Q: The target is a RING-type E3 ubiquitin transferase from Dreissena polymorpha: MSASTSRQDLCPICKEEIEISKNNWVAIQWKGVKGINEASVKRKDNLVIEAGTKVHKKCRQHYTNDKSIKSYVEKQSCSSVQKRTTRQSS

The starting design is an 88-residue minibinder: PSPLELIAELQRILEAYTRGVPLRRYIPDMRRIAADLEPYIDAEDLNRINVYARMLILAVRSKAAEPIDEIVQDLREAVEKWLAANNQ

A: Every structure and outcome discussed here is a model's prediction, and none is an experimental measurement.

Q: The first variant combines E44Q and M55H in binder helix 3. E44 only grazes target V41, while M55 rests against target N37. Is it predicted to bind less well than the starting design?

A: No, about as well, so the starting design remains the current lead. Q44 has no stable partner, and H55 lies against target V33. Nearby, binder N47 meets target K44 and binder N50 hydrogen-bonds to target N46, but other hydrogen bonds to target V41, K44 and N46 disappear. The gains and losses may offset each other.

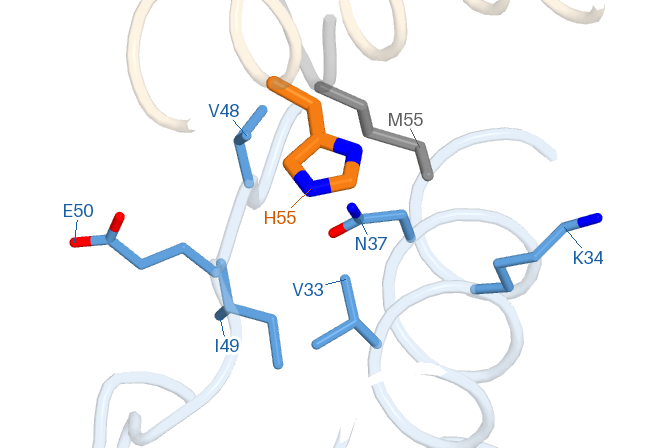
Binder M55H near target V33, N37 and V48, with the old side chain gray, the new one orange and target residues blue. Here and below, any dashes link polar atoms that lie close in one sampled model; the text goes by what most predictions agree on, which may be fewer bonds.

Q: Binder D42, in a loop, forms a backbone hydrogen bond with target K44. Does predicted binding rise after D42Q?

A: Yes, it rises, and this variant becomes the current lead. Q42 lies against target K44 without that hydrogen bond. Removing a negative charge near a target loop that carries D45 might help, though the contacts alone do not explain the gain.

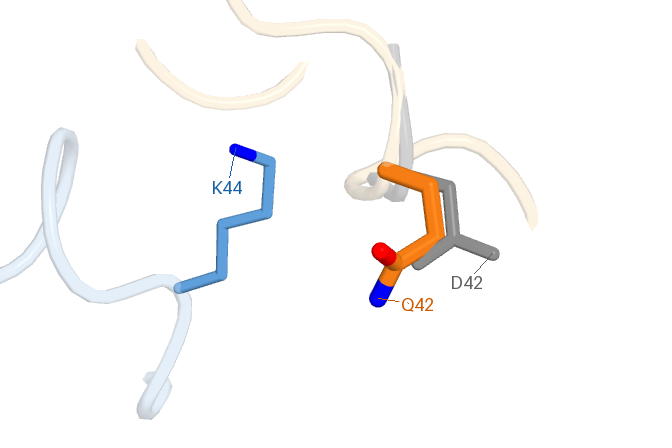
Binder D42Q beside target K44.

Q: In binder helix 3, R54 hydrogen-bonds to the backbone and side chain of target N46 and leans on target V48. Is predicted binding preserved, improved or reduced following R54N?

A: Greatly reduced, so the lead keeps R54. N54 still touches target V48 but no longer bonds to N46. The shorter side chain probably cannot reach that residue, which nothing else in this lead holds firmly.

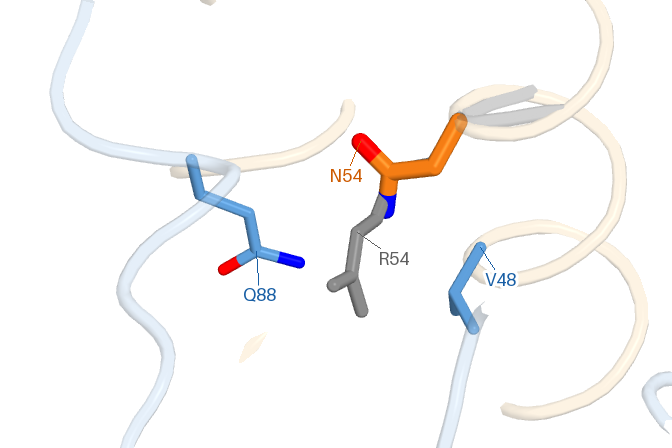
Binder R54N with target V48 and Q88, the old binder superimposed on the new pose.

Q: Binder N50, a turn away on helix 3, only brushes target N46. What is the expected outcome of N50R?

A: Probably improved binding, and N50R joins D42Q in the current lead. R50 hydrogen-bonds to target N46, although binder N47 loses its packing against target V41. Arginine's length and positively charged tip plausibly suit this polar loop.

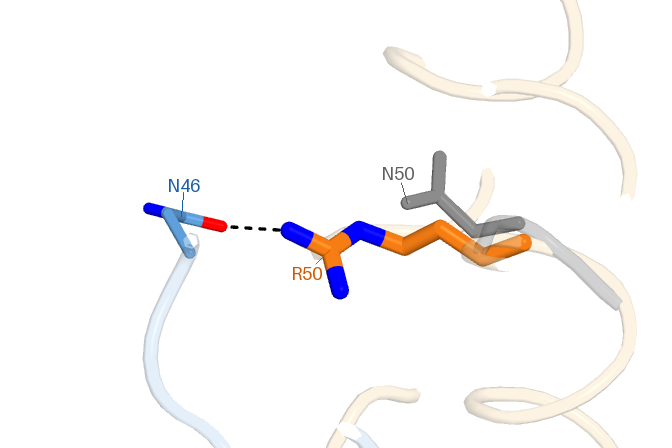
Binder N50R beside target N46.

Q: Binder E38, in helix 2, grazes target N46, and binder N47, in helix 3, hydrogen-bonds to the backbone of target V41. Is E38D with N47H expected to increase affinity?

A: No, little change is expected, and neither mutation is kept. D38 makes no lasting contact. H47 sits against target V41 and K44 and bonds to the backbone of target D45, so one backbone hydrogen bond may simply replace another.

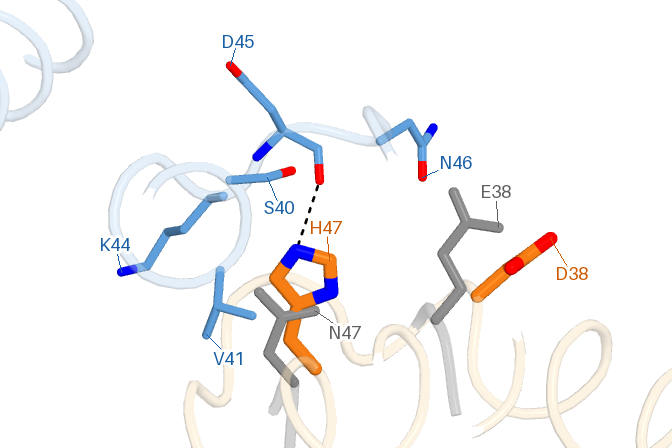
Binder N47H and E38D with target V41, K44, D45 and N46.

Q: R50Y replaces the binder arginine that hydrogen-bonds to target N46. Is this variant predicted to bind less well than the current lead?

A: Yes, far less well, and R50 stays. Y50 both bonds to and lies against target N46. Binder Y52 gains packing with target E38, while binder Q42 leaves target K44. A hydrogen bond to N46 is apparently not enough, and arginine's charge or flexibility may matter too.

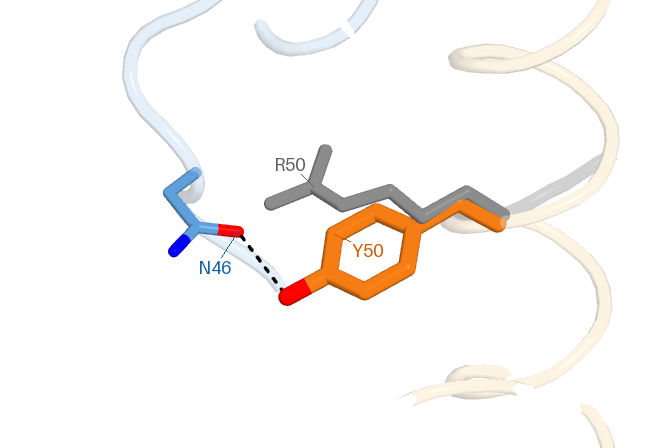
Binder R50Y beside target N46.

Q: Binder E38 in helix 2 has only marginal contact with target N46, and binder E66, in a loop, has no consistent partner. Does predicted binding rise after E38L with E66T?

A: Yes, it rises, and both enter the current lead. T66 settles against target W30, while L38 still only skims N46. Binder I41 gains contact with target N46, but binder Q42 leaves target K44 and binder R54 loses its bond to the N46 backbone. Covering the tryptophan or shedding negative charge could help, though neither mutation can be credited alone.

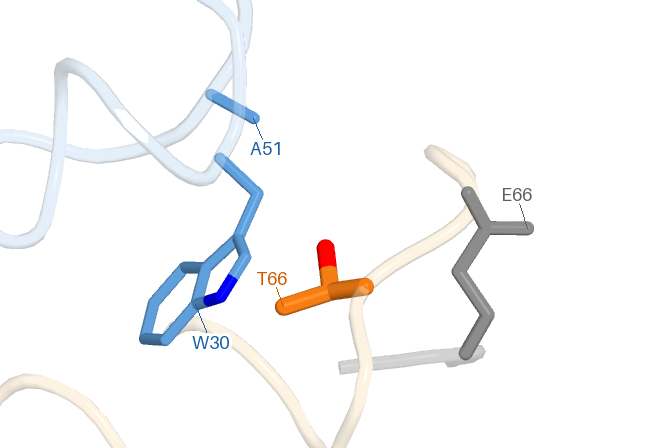
Binder E66T with target W30 and A51.

Q: Binder L58, in helix 3, rests against target E50. Is predicted binding preserved, improved or reduced following L58F?

A: Preserved, and the lead keeps L58. The phenylalanine spreads across target V48, I49 and E50. The broader contact brings no clear benefit, suggesting that leucine already covers this spot adequately.

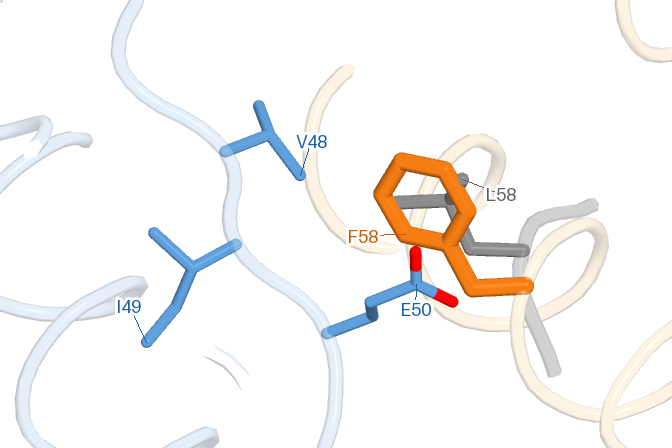
Binder L58F with target V48, I49 and E50.

Q: R50T puts a small polar residue where the binder's arginine bonds to target N46. What is the expected outcome?

A: Probably much weaker binding, so it is dropped. T50 has no stable contact, and binder I41 comes away from target K44 and N46. Binder R54 regains its bond to the N46 backbone, but that does not compensate. Threonine seems too short to hold this loop, and it also lacks the charge.

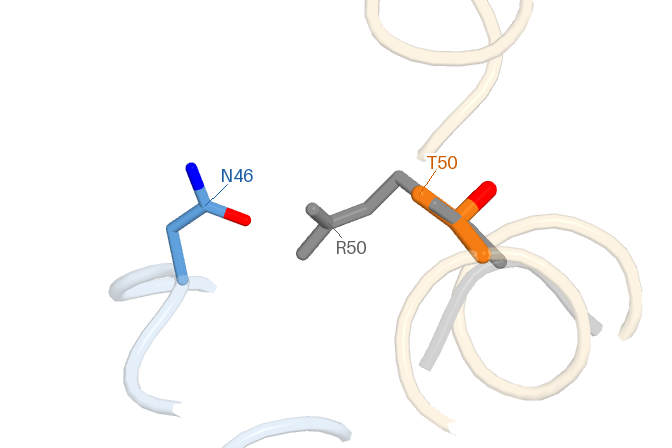
Binder R50T beside target N46.

Q: Binder Y52, in helix 3, hydrogen-bonds to target E38. Is Y52K expected to increase affinity?

A: No, a large decrease is expected, and Y52 stays. Although lysine could in principle pair with glutamate, K52 finds no lasting partner. The rigid tyrosine ring probably positions its hydroxyl in a way that a flexible chain does not reproduce.

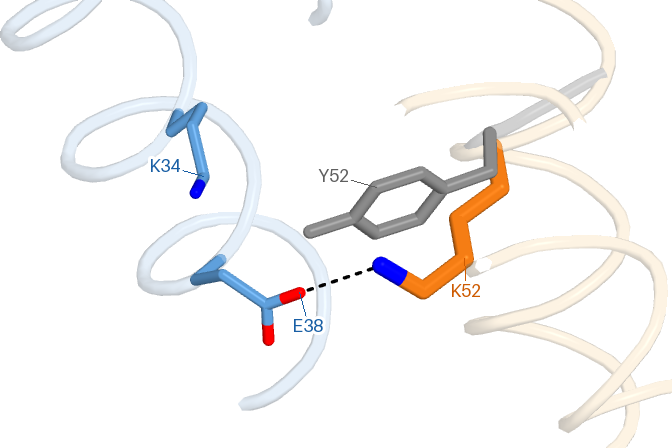
Binder Y52K with target K34 and E38.

Q: Binder R54 now hydrogen-bonds to target N46 and leans on target V48. Is the R54V variant predicted to bind less well than the current lead?

A: No, about as well, and the lead is unchanged. V54 keeps the V48 contact and gives up the hydrogen bond. R54N is costly in an earlier lead that lacks R50, so perhaps R50's hold on target N46 now makes this bond dispensable. Valine may also simply suit V48 better than asparagine does.

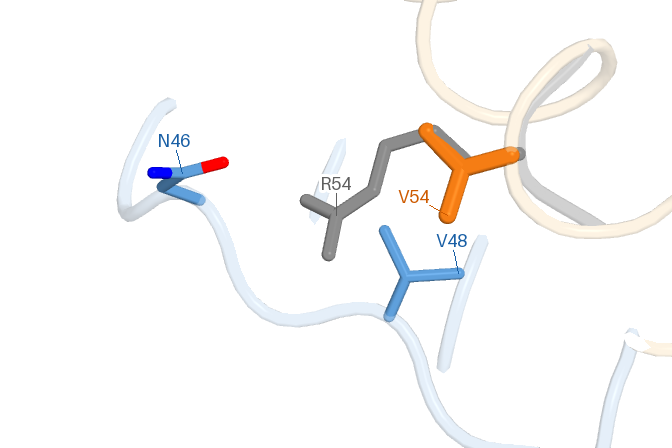
Binder R54V with target N46 and V48.

Q: Binder loop residue T66 lies against target W30. Does predicted binding rise after T66Y?

A: No, it stays roughly flat, so T66 remains. Y66 keeps the W30 contact, touches target A51 and hydrogen-bonds to its backbone. The contacts do not explain why these additions bring no gain.

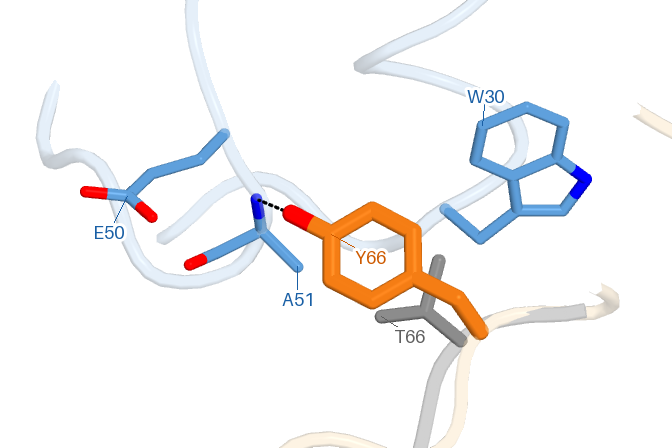
Binder T66Y with target W30, E50 and A51.

Q: R50I swaps the binder arginine bonded to target N46 for a branched hydrophobic residue. Is predicted binding preserved, improved or reduced?

A: Sharply reduced, and the lead retains R50. I50 hardly reaches N46, although binder Q42 and N47 regain packing with target K44 and V41, respectively. Taken with tyrosine and threonine, this suggests that the position favors reach, hydrogen bonding and positive charge together.

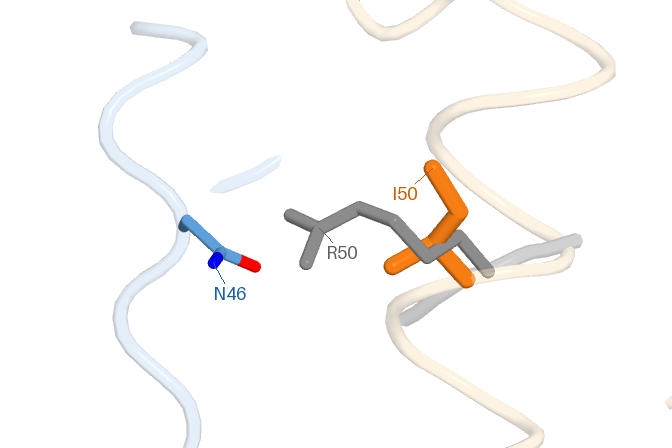
Binder R50I beside target N46.

Q: Binder R48, in helix 3, forms a salt bridge with target E38 and touches target V41. Binder S62, in a loop, skims target E50. What is the expected outcome of R48W with S62K?

A: Probably greatly diminished binding, so neither is kept. W48 lies against target E38 and V41, but the salt bridge is gone, as is binder Y52's bond to E38. K62 touches target E50, and binder R50 adds a bond to the backbone of target D45. Depriving E38 of its polar partners is a likely cause, though the two mutations are not separated.

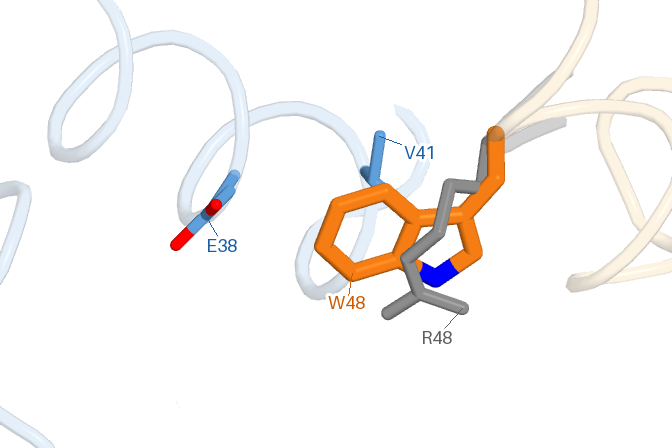
Binder R48W with target E38 and V41.

Q: Binder V51, in helix 3, nestles among target N37, V41 and V48. Is V51Y expected to increase affinity?

A: No, a large decrease is expected, and V51 stays. The variant cannot be placed reliably on the target, so its contacts are unknown. Tyrosine is probably too bulky for the space that valine fills.

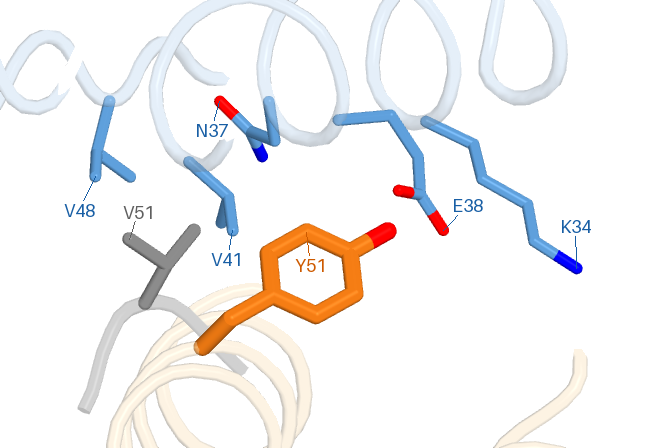
Binder V51Y with target N37, E38, V41 and V48.

Q: Binder I41, in a loop, rests against target K44 and N46. Is the I41R variant predicted to bind less well than the current lead?

A: No, about equally well, and I41 remains. R41 touches only K44. Binder Q42 also meets K44, and binder R50 and R54 gain bonds to the backbones of target D45 and N46, while binder V51 loses target V48. Added hydrogen bonds may balance the lost packing.

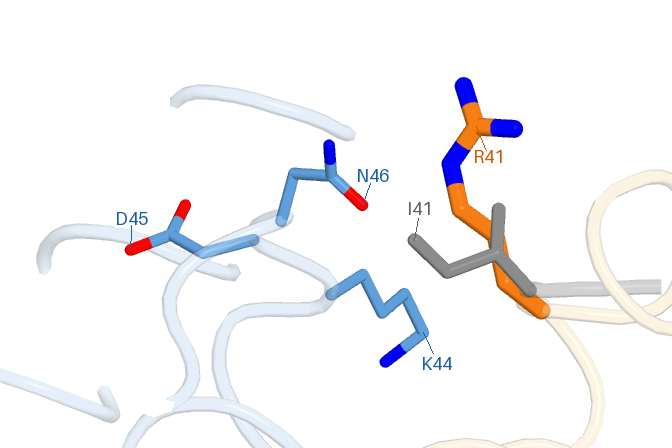
Binder I41R with target K44, D45 and N46.

Q: R54K keeps the positive charge of the binder residue that contacts target N46 and V48. Does predicted binding rise?

A: No, it stays about level, and the lead is unchanged. K54 lies against V48 without bonding to N46. As with valine, that hydrogen bond appears optional in this lead.

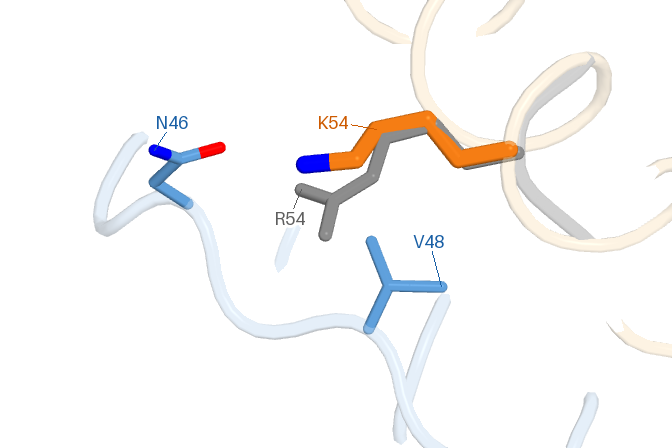
Binder R54K with target N46 and V48.

Q: R54E reverses the charge of that same binder residue beside target N46 and V48. Is predicted binding preserved, improved or reduced?

A: Preserved, with no advantage over R54, which stays. E54 also keeps the V48 contact and loses the N46 bond. Charge at this position seems to matter little in the current lead.

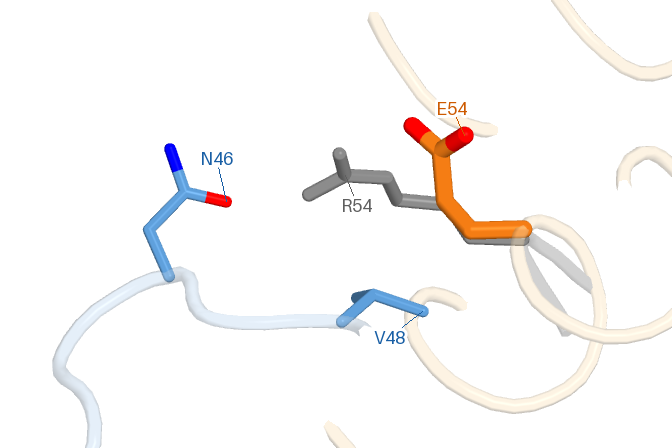
Binder R54E with target N46 and V48.

Q: Binder L38, in helix 2, grazes target N46, and binder I71, in helix 4, sits against target W30. What is the expected outcome of L38F with I71P?

A: Probably diminished binding, and neither is adopted. F38 still only grazes N46 and P71 still touches W30, but binder P67 loses W30 and binder I41 loses N46. Binder Q42 regains target K44, while binder E44 comes close to the like-charged target E38. Proline may distort helix 4, although a contribution from L38F cannot be excluded.

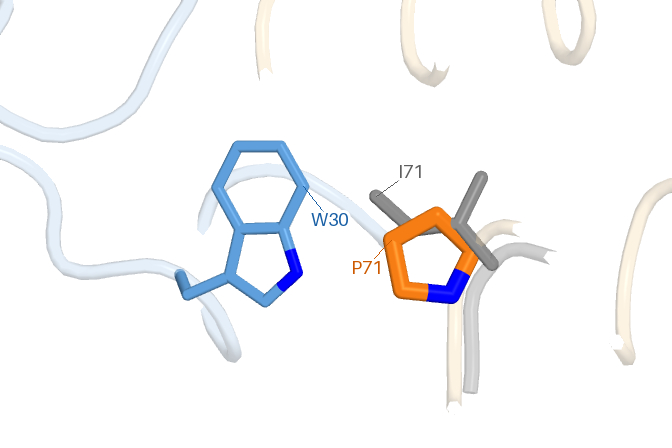
Binder I71P beside target W30.

Q: Which design comes out best overall?

A: The lead carrying E38L, D42Q, N50R and E66T. It is predicted to bind far better than the starting design, and its interface is modelled with confidence. Its sequence is: PSPLELIAELQRILEAYTRGVPLRRYIPDMRRIAADLLPYIQAEDLNRIRVYARMLILAVRSKAATPIDEIVQDLREAVEKWLAANNQ

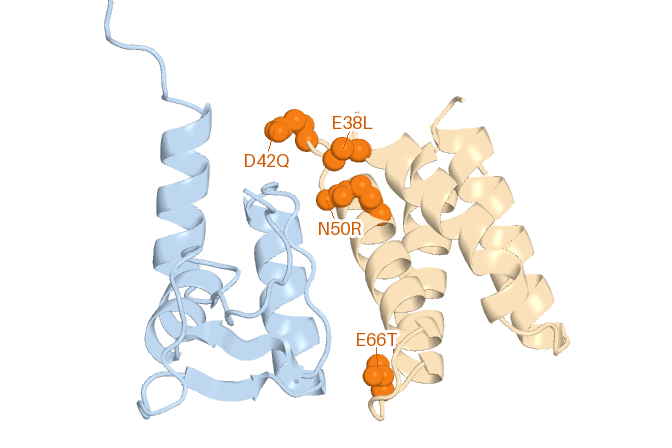
The whole final complex, with the target pale blue, the binder pale orange and the side chains that differ from the start as orange spheres.

Q: What does this target want from a binder?

A: The predictions favor an interface built around binder helix 3. Position 51 suits a compact hydrophobic residue, such as valine, among target N37, V41 and V48. Position 50 favors arginine reaching target N46, with binder I41 lying against the same loop. Binder R48 and Y52 give target E38 a salt bridge and a hydrogen bond.

At the other end, binder M55, T66, P67, E70 and I71 surround target W30, while binder E70 and D74 pair with target K34, though most of these positions are not varied individually. Glutamine is favored over aspartate at binder position 42, and L38 with T66 over the original glutamates. Binder position 54 accepts valine, lysine or glutamate in the final lead, and larger aromatics at 58 or 66 add contact without predicted benefit.

The predictions argue against a bulky ring at binder position 51, replacing R50, stripping target E38 of its polar partners, leaving target N46 without a hydrogen bond and, less certainly, putting proline into helix 4.